Editing a minibinder against UPF0201 protein ENI50_01985

The target is UPF0201 protein ENI50_01985, from Euryarchaeota: MFSMRVKTRVYPTESEEKVKRALKNIFDIEFKMENDYIIGESEKIENLDILKEKLKNQAIRDSARSIFLKNLVEKKLKFNLNKQAAFVGVVNFLEESKLGVIEVEIESDNVMKIVDLIAPSTLQNEHF

The starting binder, 76 residues long: MSRSEKIDEILENLKKLGTEEAEKIVKEIEKVRKKKGDKKALKELYKKLLKNKKLFVELAVKGGFNIFDQEDEIDN

This is the structural model for those sequences.
Amino acid sequence: MFSMRVKTRVYPTESEEKVKRALKNIFDIEFKMENDYIIGESEKIENLDILKEKLKNQAIRDSARSIFLKNLVEKKLKFNLNKQAAFVGVVNFLEESKLGVIEVEIESDNVMKIVDLIAPSTLQNEHF
Amino acid sequence: MSRSEKIDEILENLKKLGTEEAEKIVKEIEKVRKKKGDKKALKELYKKLLKNKKLFVELAVKGGFNIFDQEDEIDN
Repeated sequence: MFSMRVKTRVYPTESEEKVKRALKNIFDIEFKMENDYIIGESEKIENLDILKEKLKNQAIRDSARSIFLKNLVEKKLKFNLNKQAAFVGVVNFLEESKLGVIEVEIESDNVMKIVDLIAPSTLQNEHF
Repeated sequence: MSRSEKIDEILENLKKLGTEEAEKIVKEIEKVRKKKGDKKALKELYKKLLKNKKLFVELAVKGGFNIFDQEDEIDN
């Protein structure tokens, strides 16, 4: 069992189109407007591929892993992303902002495998 | 908020970052503003910020501006 949900608030002065674009820069899934939120859901683990690639390319996998490990509760992983940074395709972790955040929730029968998939440790390879 | 006020706010937040990159952008935008006016200066400012992802994120962490705002403000 794998599921993910991504959502962010669209404030009254904001362009829905730009907010969707920011979300799609990180998660290539379908998004729809529900009330004043844009929400996307998926049961496909491969829809984490962009996030995984960005954590690698930005050289923040160990930092992200630390955040993920602190936010595991049972079968759920929750974290927030900087909504503004996503517009330029950058992953930046931010717990809260007056300008809003992207809320990500991942649920899995083995959520630790999800953490290992998207943010494998880069510092503990000590052998051949 | 007027175009002049938007530029002032963004430039102030850039100055608060204290980095050499931010200061360079402030100086360049102030020059464009003086020579070509607020409309062209704001366009150039957005262009520079969108091309400099590291700086863009530094401003975004501080809440320096909202890229998602619709362009609906006209000088009163």

The site on the target combines helical residues (K18, V19, R21, A22, K83, Q84, A85, F87, V88) with loop residues (T13, E14, S15, N82, V90, N92, L99). The binder meets it with its third and fourth helices and the loop that follows. Below, residues numbered 50 to 74 are the binder's, and all others are the target's.

Every structure and outcome here is predicted by computation, and none is measured. Each step edits the baseline, the best design so far, and is compared with it.

Step 1. Problem: What does F68Y, in the binder's loop, do? Solution: It ranks about the same, so F68 stays. Both rings nestle among target E14, K18, V19, A22, K83, Q84 and F87, and both residues form a backbone hydrogen bond with S15. Tyrosine adds a hydrogen bond to the K83 backbone, which may only repay the cost of taking its hydroxyl out of water.

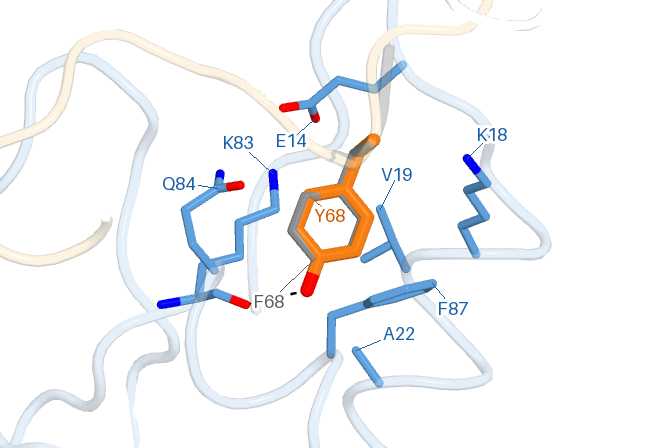
F68Y with target K18, V19, A22, K83 and F87, showing the old side chain in gray, the new in orange and target residues in blue. Only one of the repeated predictions is pictured each time, with dashes for its possible hydrogen bonds; a bond that most other predictions lack is treated as absent in the text.

Step 2. Problem: How does F68L fare at the same position? Solution: It is inferior by the score and is dropped. Leucine keeps the backbone bond to target S15 but no longer reaches A22 or Q84. Binder N66 also loses its hydrogen bond to Q84, while neighbors pick up other contacts. The pocket probably suits a broad ring better than a smaller, branched side chain.

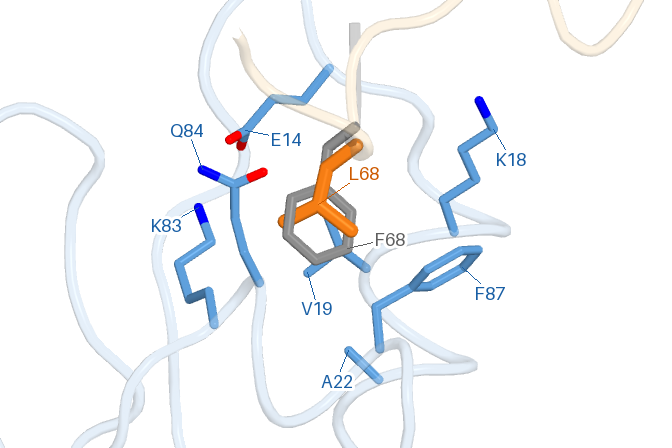
F68L with target V19, A22, Q84 and F87.

Step 3. Problem: What follows from F56M in helix 4, together with Q70K in the loop? Solution: The pair ranks worse and is set aside. F56 lies against target Q84 and V88, whereas methionine touches only V88. K70 gains contact with T13 but gives up glutamine's hydrogen bond to the E14 backbone. This step cannot separate the two effects.

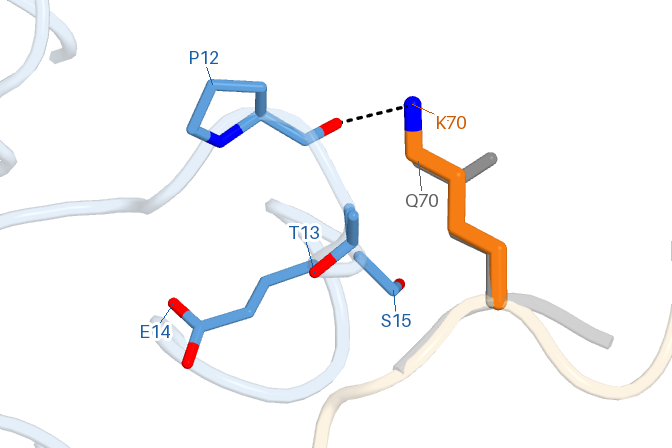
Q70K with target P12, T13, E14 and S15.

Step 4. Problem: How do A60N in helix 4 and F65M in the loop compare with the baseline? Solution: The score is essentially unchanged, and neither is kept. Asparagine rests on target Q84 as alanine does, and methionine, like phenylalanine, only grazes Q84 and L99. Similar contacts fit the similar result.

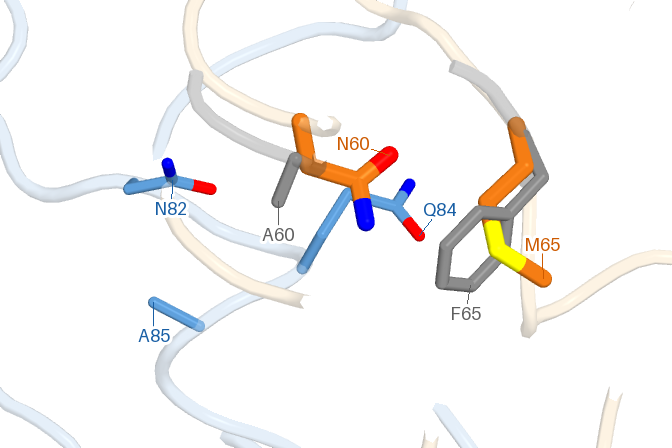
A60N and F65M with target N82, Q84 and A85.

Step 5. Problem: What is the effect of K53R, in helix 4? Solution: It ranks level with the baseline, which stands. Both long, positive side chains lie along target V88 and V90 and hydrogen-bond to the V88 backbone, so either seems able to do the job. Elsewhere, binder A60 gains a backbone bond to N82, while V57 loses touch with A85 and N92.

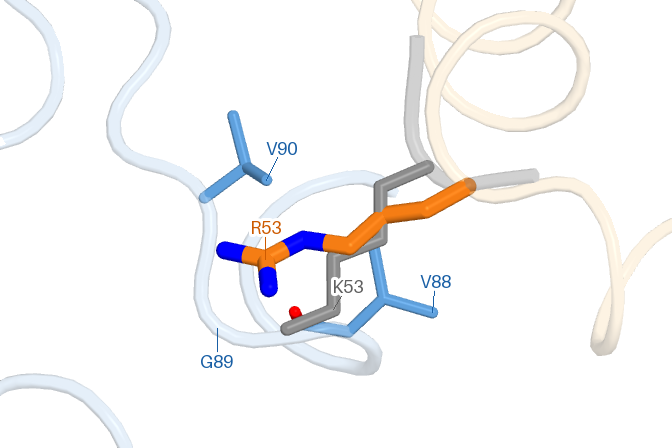
K53R with target V88, G89 and V90.

Step 6. Problem: What happens when F68Y is combined with its loop neighbor D69Y? Solution: The pair is expected to enhance affinity and becomes the baseline. Y68 again bonds to the target's K83 backbone. Position 69 trades aspartate's hydrogen bond to T13 for a ring lying against it, and its backbone now bonds to K18. Since F68Y alone is neutral, D69Y probably makes the difference, though it may need Y68 beside it. Removing a negative charge near target E14 could also help.

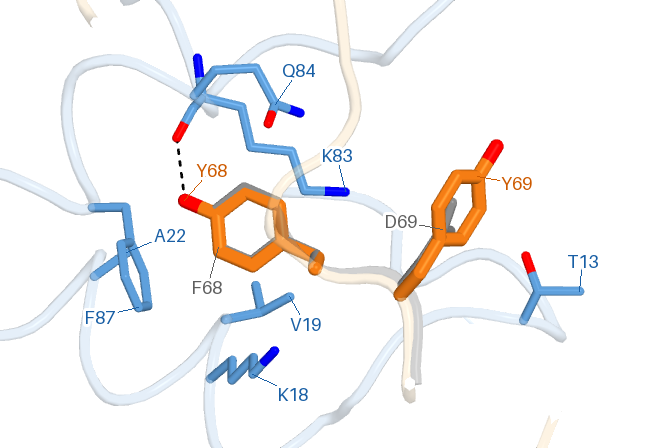
F68Y and D69Y with target T13, K18, K83 and F87.

Step 7. Problem: Where does V61N, in helix 4, leave the design? Solution: It ranks worse, so valine stays. V61 only skims target N82 and N92. Asparagine makes a hydrogen bond to N82, but binder A60 loses its own backbone bond to that residue. One bond thus replaces another, and asparagine's poor fit to helices may tip the balance.

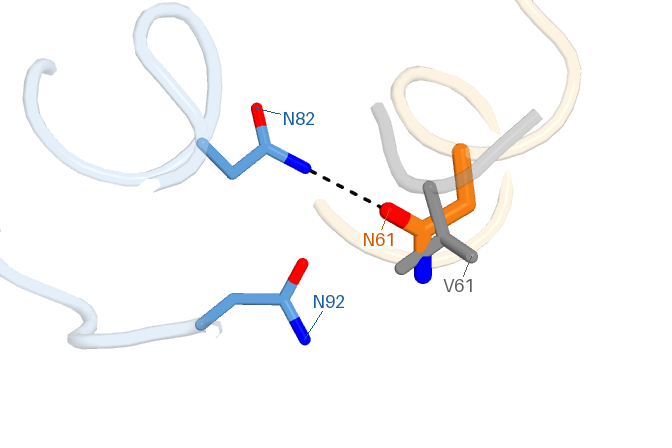
V61N with target N82 and N92.

Step 8. Problem: What does Q70K do by itself on this baseline? Solution: It is superior by the score and is carried forward. Lysine keeps the backbone bond with target T13 and the contacts with E14 and S15, adding packing against T13 and a hydrogen bond to the P12 backbone. Its charge may also suit the acidic E14. This casts suspicion on F56M in step 3, although the baseline has since changed.

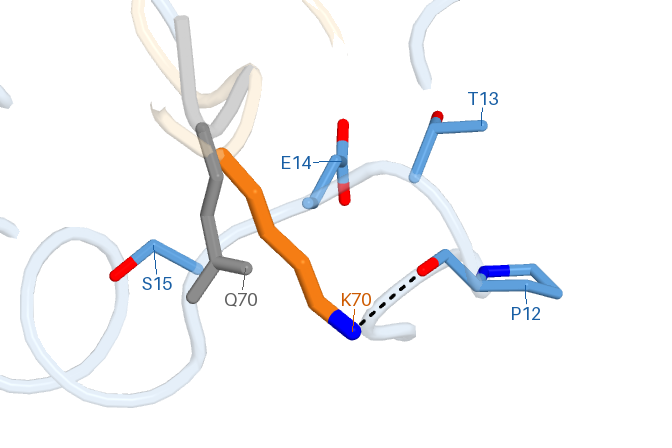
Q70K with target P12, T13, E14 and S15.

Step 9. Problem: How does helix 4 respond to V57K with V61Y? Solution: The design ranks far worse and is discarded. In the baseline, V57 sits against target V90, and V61 is at the fringe near N82 and N92. The variant has no reliable predicted placement, so its contacts cannot be read. Two larger side chains may crowd this face, but neither can be singled out.

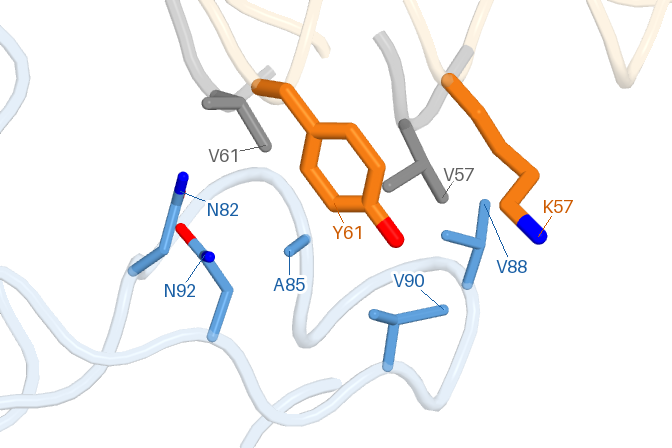
V57K and V61Y with target N82, A85, V88, V90 and N92.

Step 10. Problem: What comes of L50I in helix 3, along with Y68L? Solution: Predicted affinity falls sharply, and both edits are dropped. L50 presses against target F87, which isoleucine hardly reaches. Leucine at 68 loses the A22 contact and the hydrogen bond to the K83 backbone. That echoes step 2, though the looser fit at 50 may add to the loss.

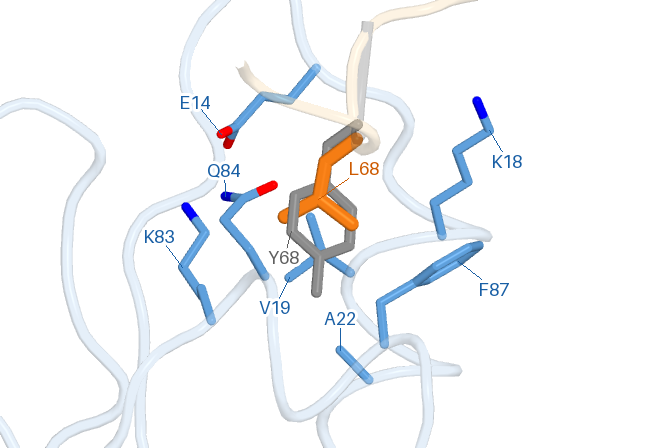
Y68L with target V19, A22, K83 and F87.

Step 11. Problem: How do A60Q and K70G perform together? Solution: They are far inferior by the score, and the baseline holds. A60 fits against target Q84 and A85 with its backbone bonded to N82, while K70 lies along P12 to S15. The variant cannot be placed with confidence. Glutamine may be too long for its spot, or glycine may leave the loop too flexible.

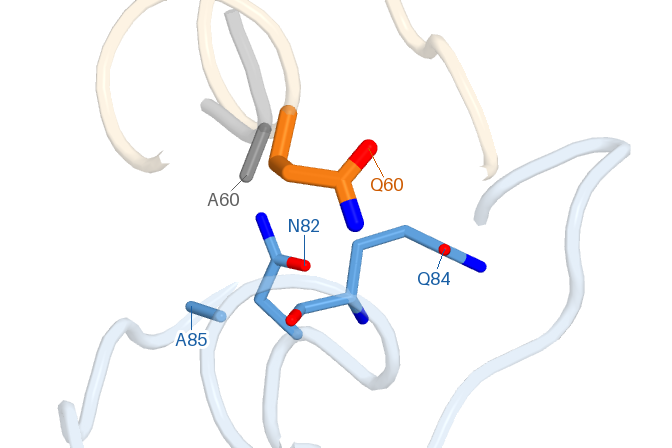
A60Q, overlaid on the baseline's pose, with target N82, Q84 and A85.

Step 12. Problem: What do the loop edits F65I and K70A bring? Solution: Together they rank better and form the new baseline. I65 only brushes target Q84 and L99, as F65 does. Alanine gives up lysine's bond to P12 and its packing on T13, but keeps the T13 backbone bond and the E14 and S15 contacts. Elsewhere, binder K53 regains its bond to the V88 backbone and its contact with V90, and F56 shifts from F87 to Q84. The edited residues' own contacts do not explain the gain, and neither edit can take sole credit.

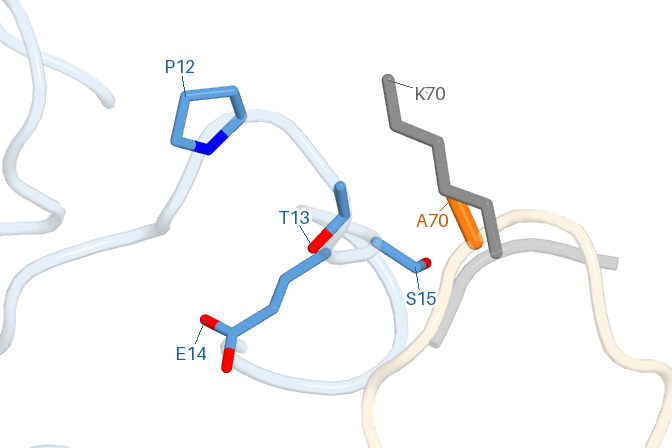
K70A with target P12, T13, E14 and S15.

Step 13. Problem: What is the result of Y68D? Solution: It is expected to reduce affinity greatly, so tyrosine stays. No trustworthy arrangement of the complex emerges. Aspartate likely fails to replace the ring's packing against target V19, A22 and F87, and it would put a negative charge in a partly nonpolar pocket beside E14.

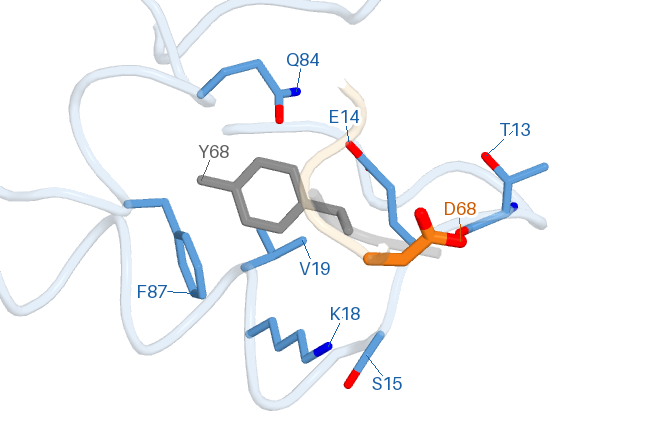
Y68D with target E14, K18, V19, Q84 and F87.

Step 14. Problem: How does V61K fare alongside I65F? Solution: The pair is inferior by the score and is not kept. Lysine reaches target N92, which valine only skims, while position 65 stays marginal. Binder F56 moves from Q84 back to F87, reversing its shift in step 12. The cost could come from losing valine, restoring phenylalanine, or both.

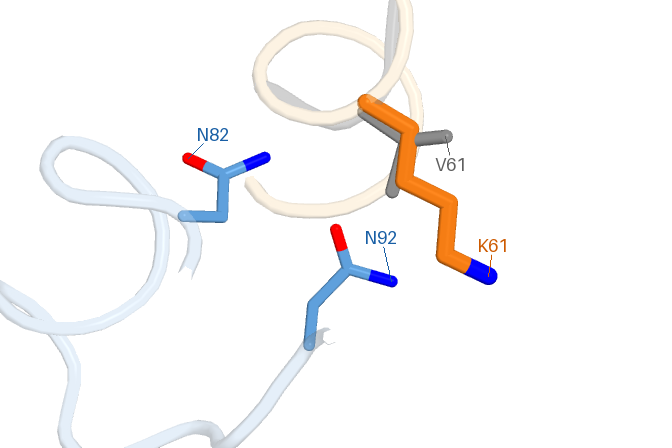
V61K with target N82 and N92.

Step 15. Problem: What does N66S, in the loop, change? Solution: It ranks far worse, and asparagine remains. N66 hydrogen-bonds to both target E14 and Q84, linking the two stretches of the site. Serine is also polar but appears too short, making only faint contact. Binder K53, A60 and D72 lose contacts too, suggesting that N66 helps seat the wider interface.

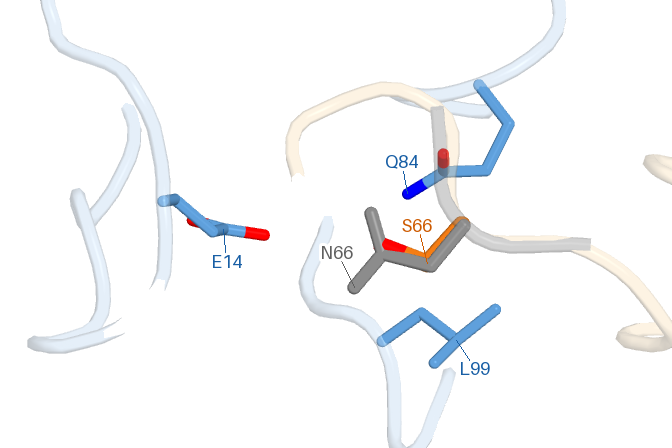
N66S with target E14, Q84 and L99.

Step 16. Problem: What happens with Y68A and I74F, both in the loop? Solution: The score is far worse, and neither edit is adopted. In the baseline, Y68 fills its pocket and I74 leans on target K18 and F87. The variant's position on the target is too uncertain to describe. An emptied pocket would fit the other results at 68, but I74F may contribute.

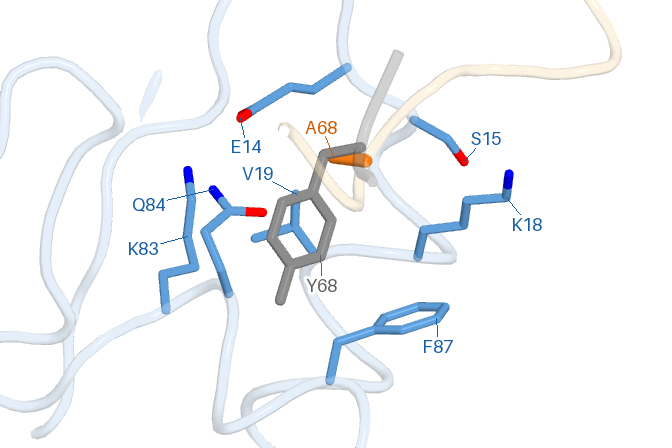
Y68A with target E14, K18, V19, K83 and F87.

The best design overall comes from step 12 and differs from the start by F65I, F68Y, D69Y and Q70A. It ranks far better than the starting binder, and its interface is predicted with confidence.

Its sequence is: MSRSEKIDEILENLKKLGTEEAEKIVKEIEKVRKKKGDKKALKELYKKLLKNKKLFVELAVKGGINIYYAEDEIDN

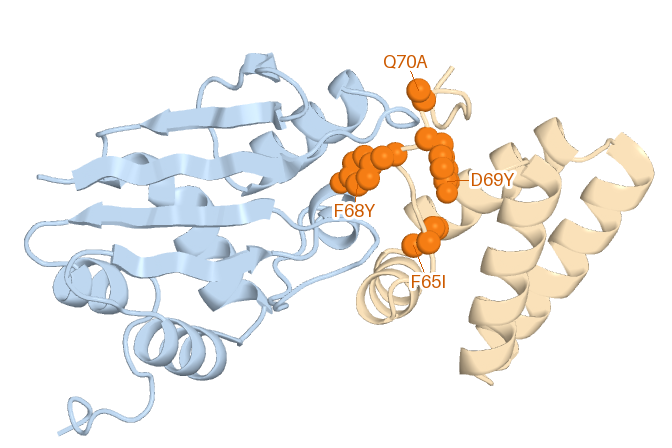
The final complex, with the target in pale blue, the binder in pale orange and side chains that differ from the start as orange spheres.

What does this target want from a binder? The predictions favor an aromatic ring at binder position 68, filling the pocket around target V19, A22, K83 and F87, and asparagine at 66 to bridge E14 and Q84. They favor tyrosine at 69 against T13, at least beside Y68. Positions 67 to 70 also hold the target through backbone hydrogen bonds, which may explain why 70 accepts both lysine and, with I65, alanine.

On the helices, the favored design keeps L50 against target F87, F56 against Q84 and V88, V57 against V90, and a small residue at 60, although these are tested only in paired edits. Position 53 takes lysine or arginine to reach the V88 backbone, and no replacement tried at 61 matches valine. The predictions argue against smaller or acidic residues at 68, shortening 66 to serine, and enlarging 57 and 61 together.